An isoleucine on a loop, flanked by acidic residues, marked the site where a nanobody was modelled against a DUF4352 domain-containing protein from Actinomycetes. Every structure and binding outcome here was computed rather than measured.

Target: MPDVSACKGLAAIALGMSALTACGSEPNETSPAPSDTSPSTSRTNTTTPGAPPGAKVLGTPRKGQPFTLTTTYTDTPEPTKLQITVTSVTCGKPLDKSVLAYAASSIGTSTPTPKPESGKQYCVVVLDTVNIGNREIIWDTTDTVSLNVGATRYTQSQDDANHAGDYGQYLASKGRTGPSFGLNPGSKGPAPGVFQIPAGSTPSTLWVTSGTAIETIDGIEPGYLVKLS

Starting nanobody: EVQLVESGGGLVQAGGSLRLSCAASGSTVSNQKSGWYRQAPGKQRVVVASIFPGDITLYSNSVKGRFTISRDNAKNTVYLQMNSLKPEDTAVYYCWLIVKKRGLYWGQGTQVTVSS

A model of the two together, with the target as the first chain:
Amino acid sequence: MPDVSACKGLAAIALGMSALTACGSEPNETSPAPSDTSPSTSRTNTTTPGAPPGAKVLGTPRKGQPFTLTTTYTDTPEPTKLQITVTSVTCGKPLDKSVLAYAASSIGTSTPTPKPESGKQYCVVVLDTVNIGNREIIWDTTDTVSLNVGATRYTQSQDDANHAGDYGQYLASKGRTGPSFGLNPGSKGPAPGVFQIPAGSTPSTLWVTSGTAIETIDGIEPGYLVKLS
Amino acid sequence: EVQLVESGGGLVQAGGSLRLSCAASGSTVSNQKSGWYRQAPGKQRVVVASIFPGDITLYSNSVKGRFTISRDNAKNTVYLQMNSLKPEDTAVYYCWLIVKKRGLYWGQGTQVTVSS
Repeated sequence: MPDVSACKGLAAIALGMSALTACGSEPNETSPAPSDTSPSTSRTNTTTPGAPPGAKVLGTPRKGQPFTLTTTYTDTPEPTKLQITVTSVTCGKPLDKSVLAYAASSIGTSTPTPKPESGKQYCVVVLDTVNIGNREIIWDTTDTVSLNVGATRYTQSQDDANHAGDYGQYLASKGRTGPSFGLNPGSKGPAPGVFQIPAGSTPSTLWVTSGTAIETIDGIEPGYLVKLS
Repeated sequence: EVQLVESGGGLVQAGGSLRLSCAASGSTVSNQKSGWYRQAPGKQRVVVASIFPGDITLYSNSVKGRFTISRDNAKNTVYLQMNSLKPEDTAVYYCWLIVKKRGLYWGQGTQVTVSS
């Protein structure tokens, strides 16, 4: 759908249809992490543990503290703005049986009991999102988020992404529809992620890119390094 | 300049199949996030399927096991194969593509009608 000047496309009309066009911004004025550093290390070519190598760190909010992903596009007039708050990170437990049962019943199969890979544990992450911009946003955690143990970054496999999608659809069935379904201006909803990290480890940070993915054809995108402790 | 043209919709009996196509011009579909939404009469638009860089695919529960999203980079086209169609699949289907640094683009929509 080409963008019409009034951005009337799908977004403007039924309210359940999406915006057409535009964007973002942000502060990384507050960038101290415990494995990140004193001011003296900020004057060198340092890496920030958990951030992708070479990524610009736009900020280091804490779990529970909101930050805004702002995206500016060249072909659309105004940036998108998605406010994110990391609200929970739960590791070391089986995936929620109600979520698994809902997904299985929806496709007519028996409820599975998935286990993490040998030596790993599941972590379920929930990000609350609010569309504070003027156009519909499609967003999810599939290729935009990593869960980090120190400097080691963990992303979602196909199986992890399937489980995160199951969480998202279960939450939507309870009236909590998130941005993977499209999020109209002013609307809010959860974005779950599912990850596997070494058993017994504790994640330290969550990387959330402001780009369309952590890495694009233009290289490593900027993002926020969310402190989980 | 980026355009998405959907085709392949139509009227089909329950239990039948359709293949929707979304031909892109002005940008590649390769290694970019795209997907399909649908909107039934009087209802809000809902997600159907998404395909990500690295070919991760996600489906709504209502279509999982029946629908398959794929893409053909040589033809610059995203597909939705729809099998075992049900009357509740009746909707206008829209493809979308997120082009890095350029924006989110939508097709015009193609009608799918599943009769009992």

Numbering runs sequentially along each chain, not by an antibody scheme. In the starting design, the first baseline, binder Y37, W96, L104 and W106 packed against that isoleucine, target I138. Binder Y37 and V47 met target F181, CDR2 lay along target T142 and Q158, and CDR3 reached target T74 and D75.

Once F52L+L104P was introduced, the predicted interaction weakened sharply. Binder F52 had rested on target D140 and T142, and L104 on I138, but the variant had no reliable pose. Proline may have distorted CDR3, though neither substitution was tested alone.

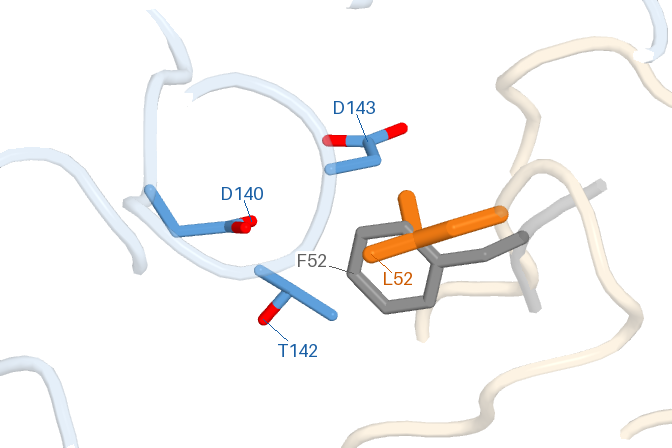
F52L near target D140, T142 and D143, with the old side chain gray, the new one orange and target residues blue. Each close-up shows one of several predicted models, with close polar atoms joined by dashes; the discussion ignores those that don't recur across predictions.

As a result of I98F+L104G+Y105F, much predicted affinity was lost, and again no pose was convincing. Binder I98 had only grazed target I138 and T212. Glycine removed the side chain that covered I138, and phenylalanine lacked the hydroxyl that bonded to target D75, so both were plausible costs.

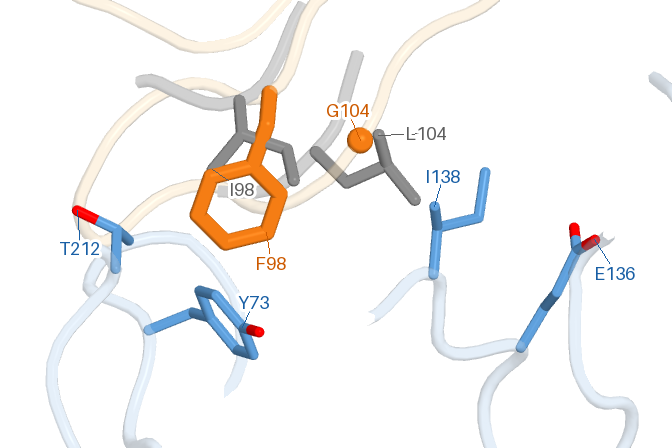
I98F and L104G with target Y73, E136, I138 and T212.

Variant P53R+K100R behaved as an improved binder in the model and became the baseline. The pose shifted, and where binder P53 had brushed target D143, R53 packed on E215 and T216 and hydrogen-bonded to the E215 backbone. Binder R100 kept the lysine's contact with target T216 and added a salt bridge to D218. Long, basic side chains seemed to suit this acidic stretch.

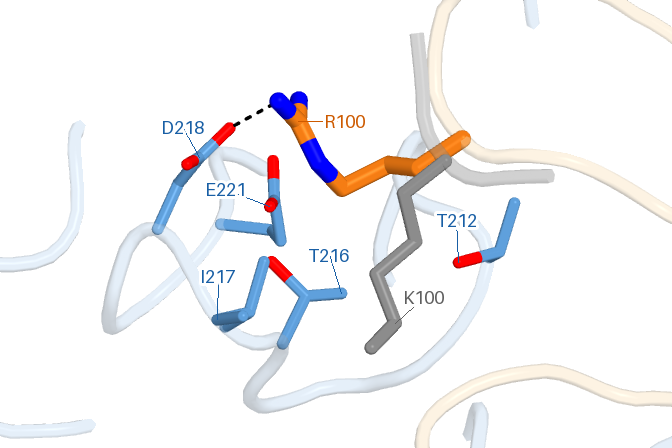
K100R with target T212, T216, D218 and E221.

With K33Y+R102L, binding would probably be severely compromised, and no dependable pose emerged. In the baseline, binder K33 paired with target D143 and bonded to the T212 backbone, while R102 paired with D75. Removing both positive charges likely left those aspartates without partners.

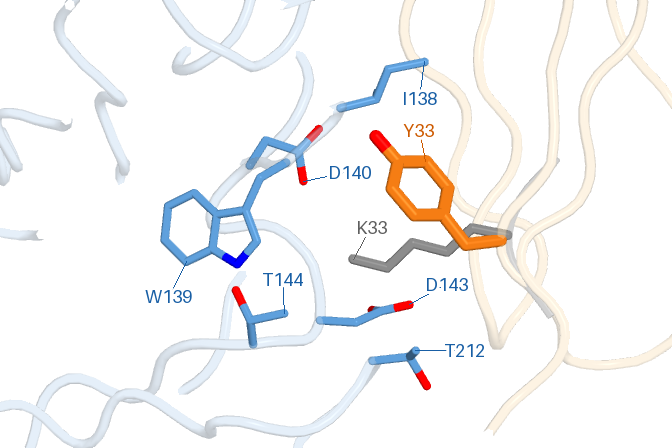
K33Y with target D140, D143 and T212.

Once R53A+L58Y was introduced, the modelled interaction weakened. Binder Y58 traded leucine's packing on target A161 for contact with G165 and hydrogen bonds to its backbone and to Q169. Alanine, however, was too short to reach target E215 and T216, and the bridge from binder R102 to D75 disappeared. These losses apparently outweighed the new bonds.

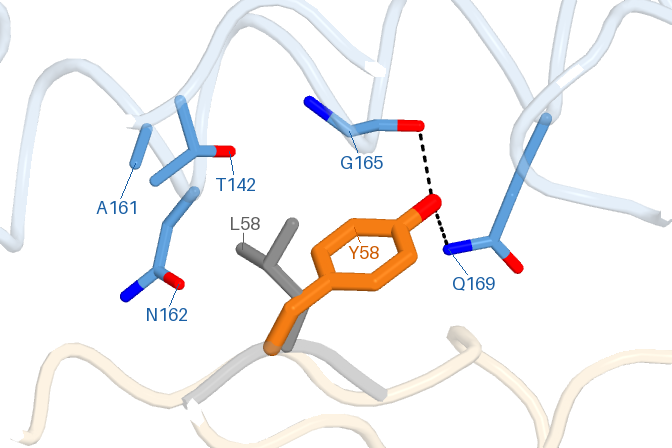
L58Y with target A161, G165 and Q169.

As a result of I56Y+W96F, predicted affinity fell steeply. Binder position 56 still packed on target T142 and Q158, and position 96 on I138, so the local contacts explained little. The pose did shift: binder K33 left target D143 and T212 for D140, and R53 stopped packing on E215.

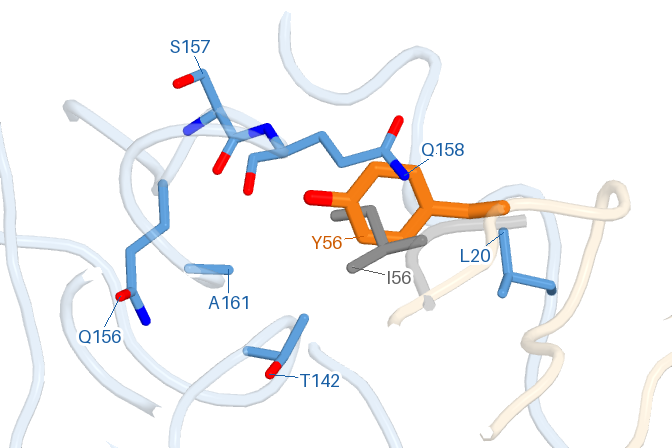
I56Y with target T142, S157 and Q158.

Variant I56H+K101S was predicted to be a badly compromised binder, with no trustworthy pose. Binder I56 had packed on target T142 and Q158, while K101 held T74 through backbone hydrogen bonds that serine could also make in principle. A second poor result with a ring at 56 suggested a preference for isoleucine, without isolating it.

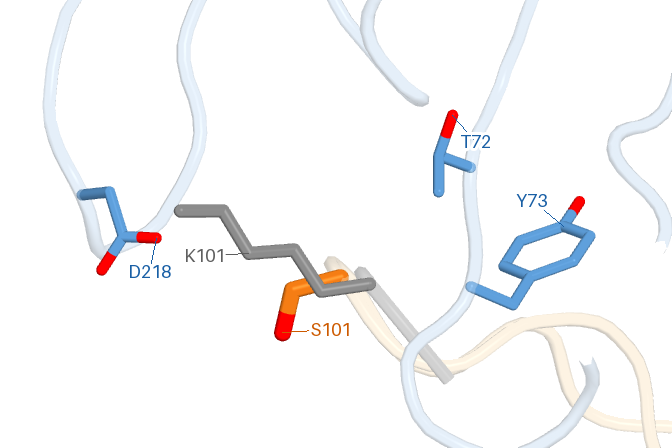
K101S laid onto the earlier pose, with target T72, Y73 and D218.

If D55F+G103I were made, binding would probably be far weaker. Binder D55 and G103 had only skimmed target Q158 and Y73. In the variant, F55 found no stable partner and I103 packed on target T74, but in a different pose. The added bulk may not have fitted the earlier arrangement.

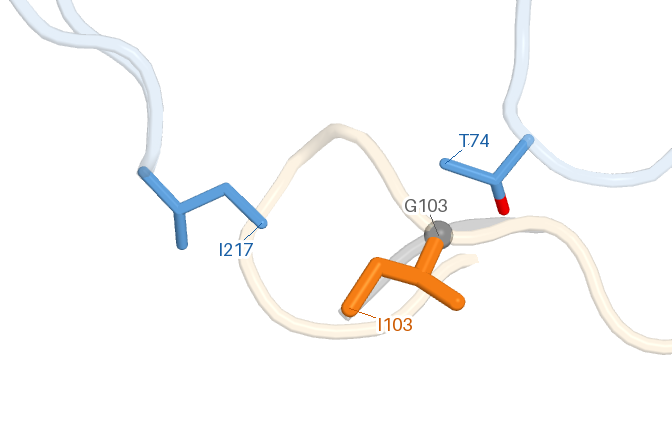
G103I with target T74 and I217, the old binder laid onto the new pose.

Once F52K+G54N+L58F was introduced, the predicted interaction strengthened, giving a new baseline with a shifted pose. Binder K52 kept the phenylalanine's packing on target T142 and D143 and formed a salt bridge with D140, a natural job for a long chain with a charged tip. Binder position 58 exchanged target A161 for G165, Q169 and F181, while 54, previously free, just reached D143. Binder T57 also gained a hydrogen bond to target Q158, although R53 lost its packing on E215.

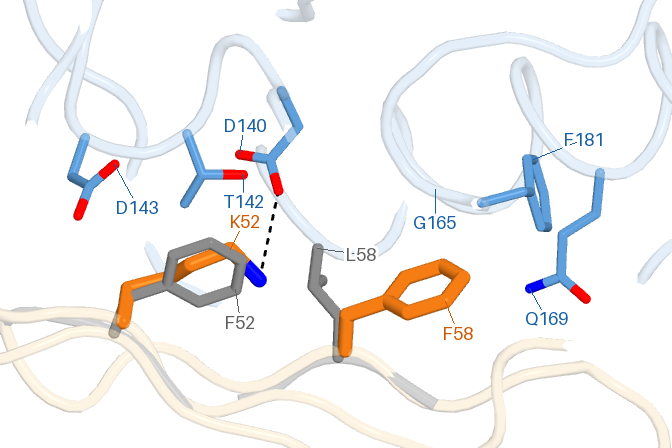
F52K and L58F with target D140, T142, D143, G165, Q169 and F181, the old binder laid onto the new pose.

As a result of R102K+Y105K, predicted affinity was gained, and both substitutions were carried forward. The salt bridge to target D75 changed hands: K105 made it in place of tyrosine's hydrogen bond and packing, while K102 simply lay against the aspartate. The pose adjusted, and binder Y37 gained packing on target F181. Position 105 may have been the better place for that charge pair.

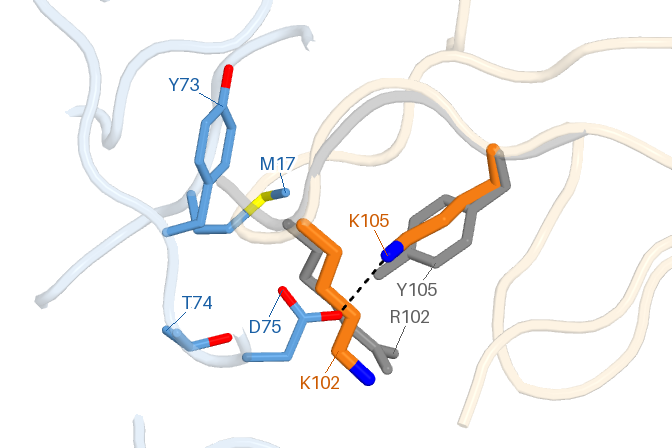
R102K and Y105K with target Y73, T74 and D75, the old binder laid onto the new pose.

Variant N54R+Y59W behaved as a much poorer binder in the model. Binder R54 turned a glancing contact into a salt bridge with target D143 and bonded to the Q156 backbone, but W59 lost the backbone hydrogen bond to Q169. As the pose moved, binder K33 lost D143 and Y37 let go of target F181. The new arginine may merely have displaced an existing partner.

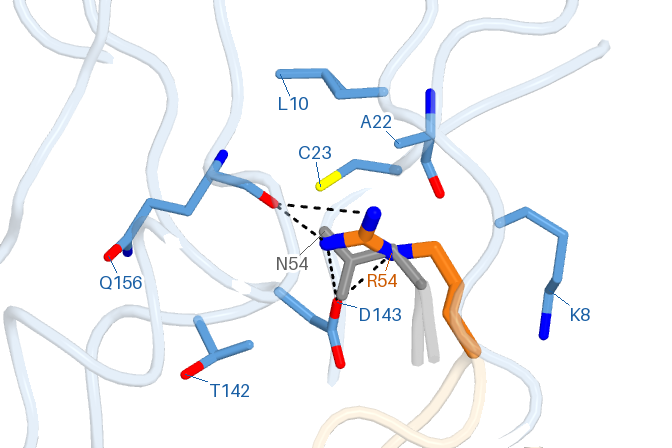
N54R with target T142, D143 and Q156.

With R53G+Y59K, binding would probably be greatly reduced. By then binder R53 bridged target D143 and E221 and bonded to the D143 and G211 backbones, and glycine kept none of this. Binder K59 preserved the backbone bond to target Q169, which pointed to the missing arginine as the likelier cause. Binder K52 picked up D143 in the shifted pose, but K33 lost it and Y37 again released F181.

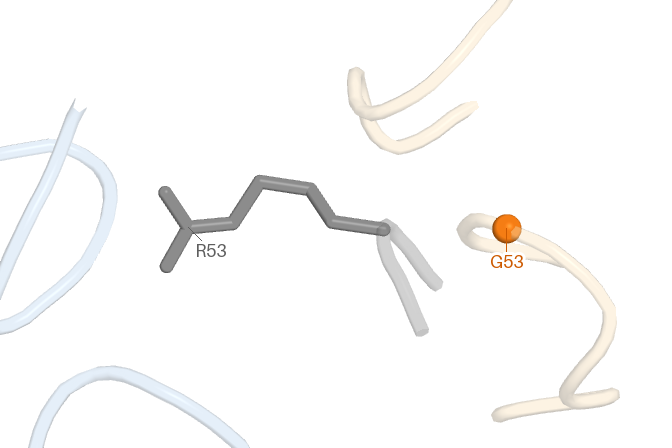
R53G, the old binder laid onto the new pose, with no target residue close enough to draw.

Once T57V+F58Y was introduced, the computed interaction weakened. Binder V57 kept the backbone bond to target Q158 but lost the one made by threonine's hydroxyl. Binder Y58 still packed on target G165 and Q169 and added a hydrogen bond to Q169, while the pose shifted and I56 slipped off target S157. The new hydroxyl apparently did not make up for these losses.

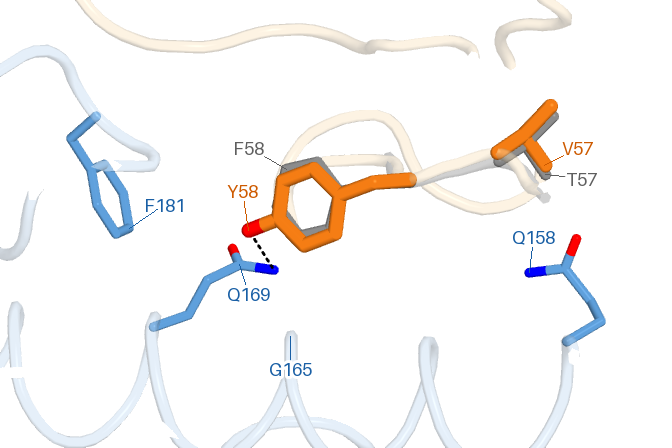
T57V and F58Y with target Q158, G165, Q169 and F181.

As a result of R100W+K101L, predicted affinity was essentially neither gained nor lost, so the baseline stayed. In a shifted pose, binder W100 replaced the arginine's salt bridge to target E215 with packing on A213 and I214. Binder L101 kept the backbone bonds to target T74 and packed against it. Nonpolar contact seemed to be a fair exchange for charge here.

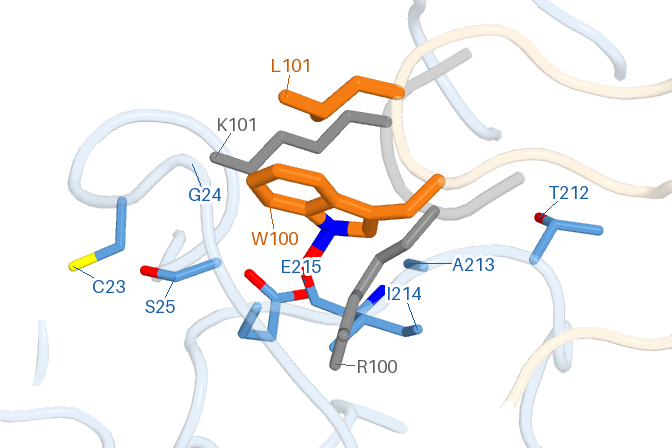
R100W and K101L with target T212, A213, I214 and E215.

The best design combined F52K+P53R+G54N+L58F+K100R+R102K+Y105K. It had a confidently modelled interface and was predicted to bind far better than the start.

Best nanobody: EVQLVESGGGLVQAGGSLRLSCAASGSTVSNQKSGWYRQAPGKQRVVVASIKRNDITFYSNSVKGRFTISRDNAKNTVYLQMNSLKPEDTAVYYCWLIVRKKGLKWGQGTQVTVSS

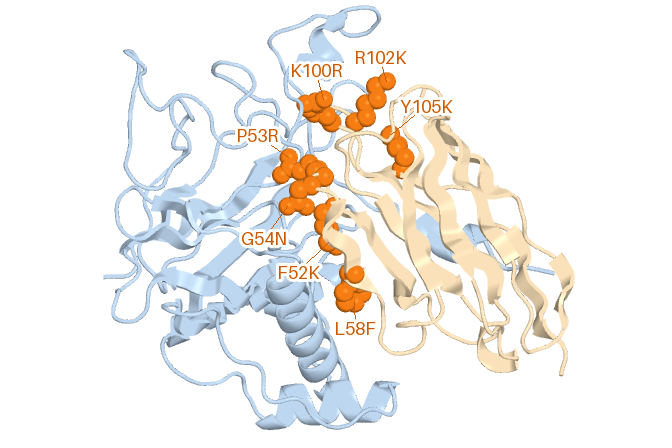
The whole complex, target pale blue and binder pale orange, with side chains that differ from the start as orange spheres.

The predictions favored basic side chains facing the target's acids: binder K33, K52 and R53 around D140, D143 and E221, and K105 at D75. They also favored nonpolar cover for target I138 and F181, supplied by binder Y37, V47, W96, I98, L104 and W106. Along CDR2, they preferred isoleucine at 56, threonine at 57 for its bond to target Q158, and phenylalanine at 58 against G165 and Q169. Binder positions 100 and 101 accepted either basic or hydrophobic pairs.

Substitutions always came in groups, so the warnings are inferences. The models argued against removing the charge at binder 33 or 53, putting proline or glycine at 104, placing rings at 56, or adding bulk at 55 and 103. Above all, they disfavored new contacts that came at the cost of the existing hold on target D143 and F181.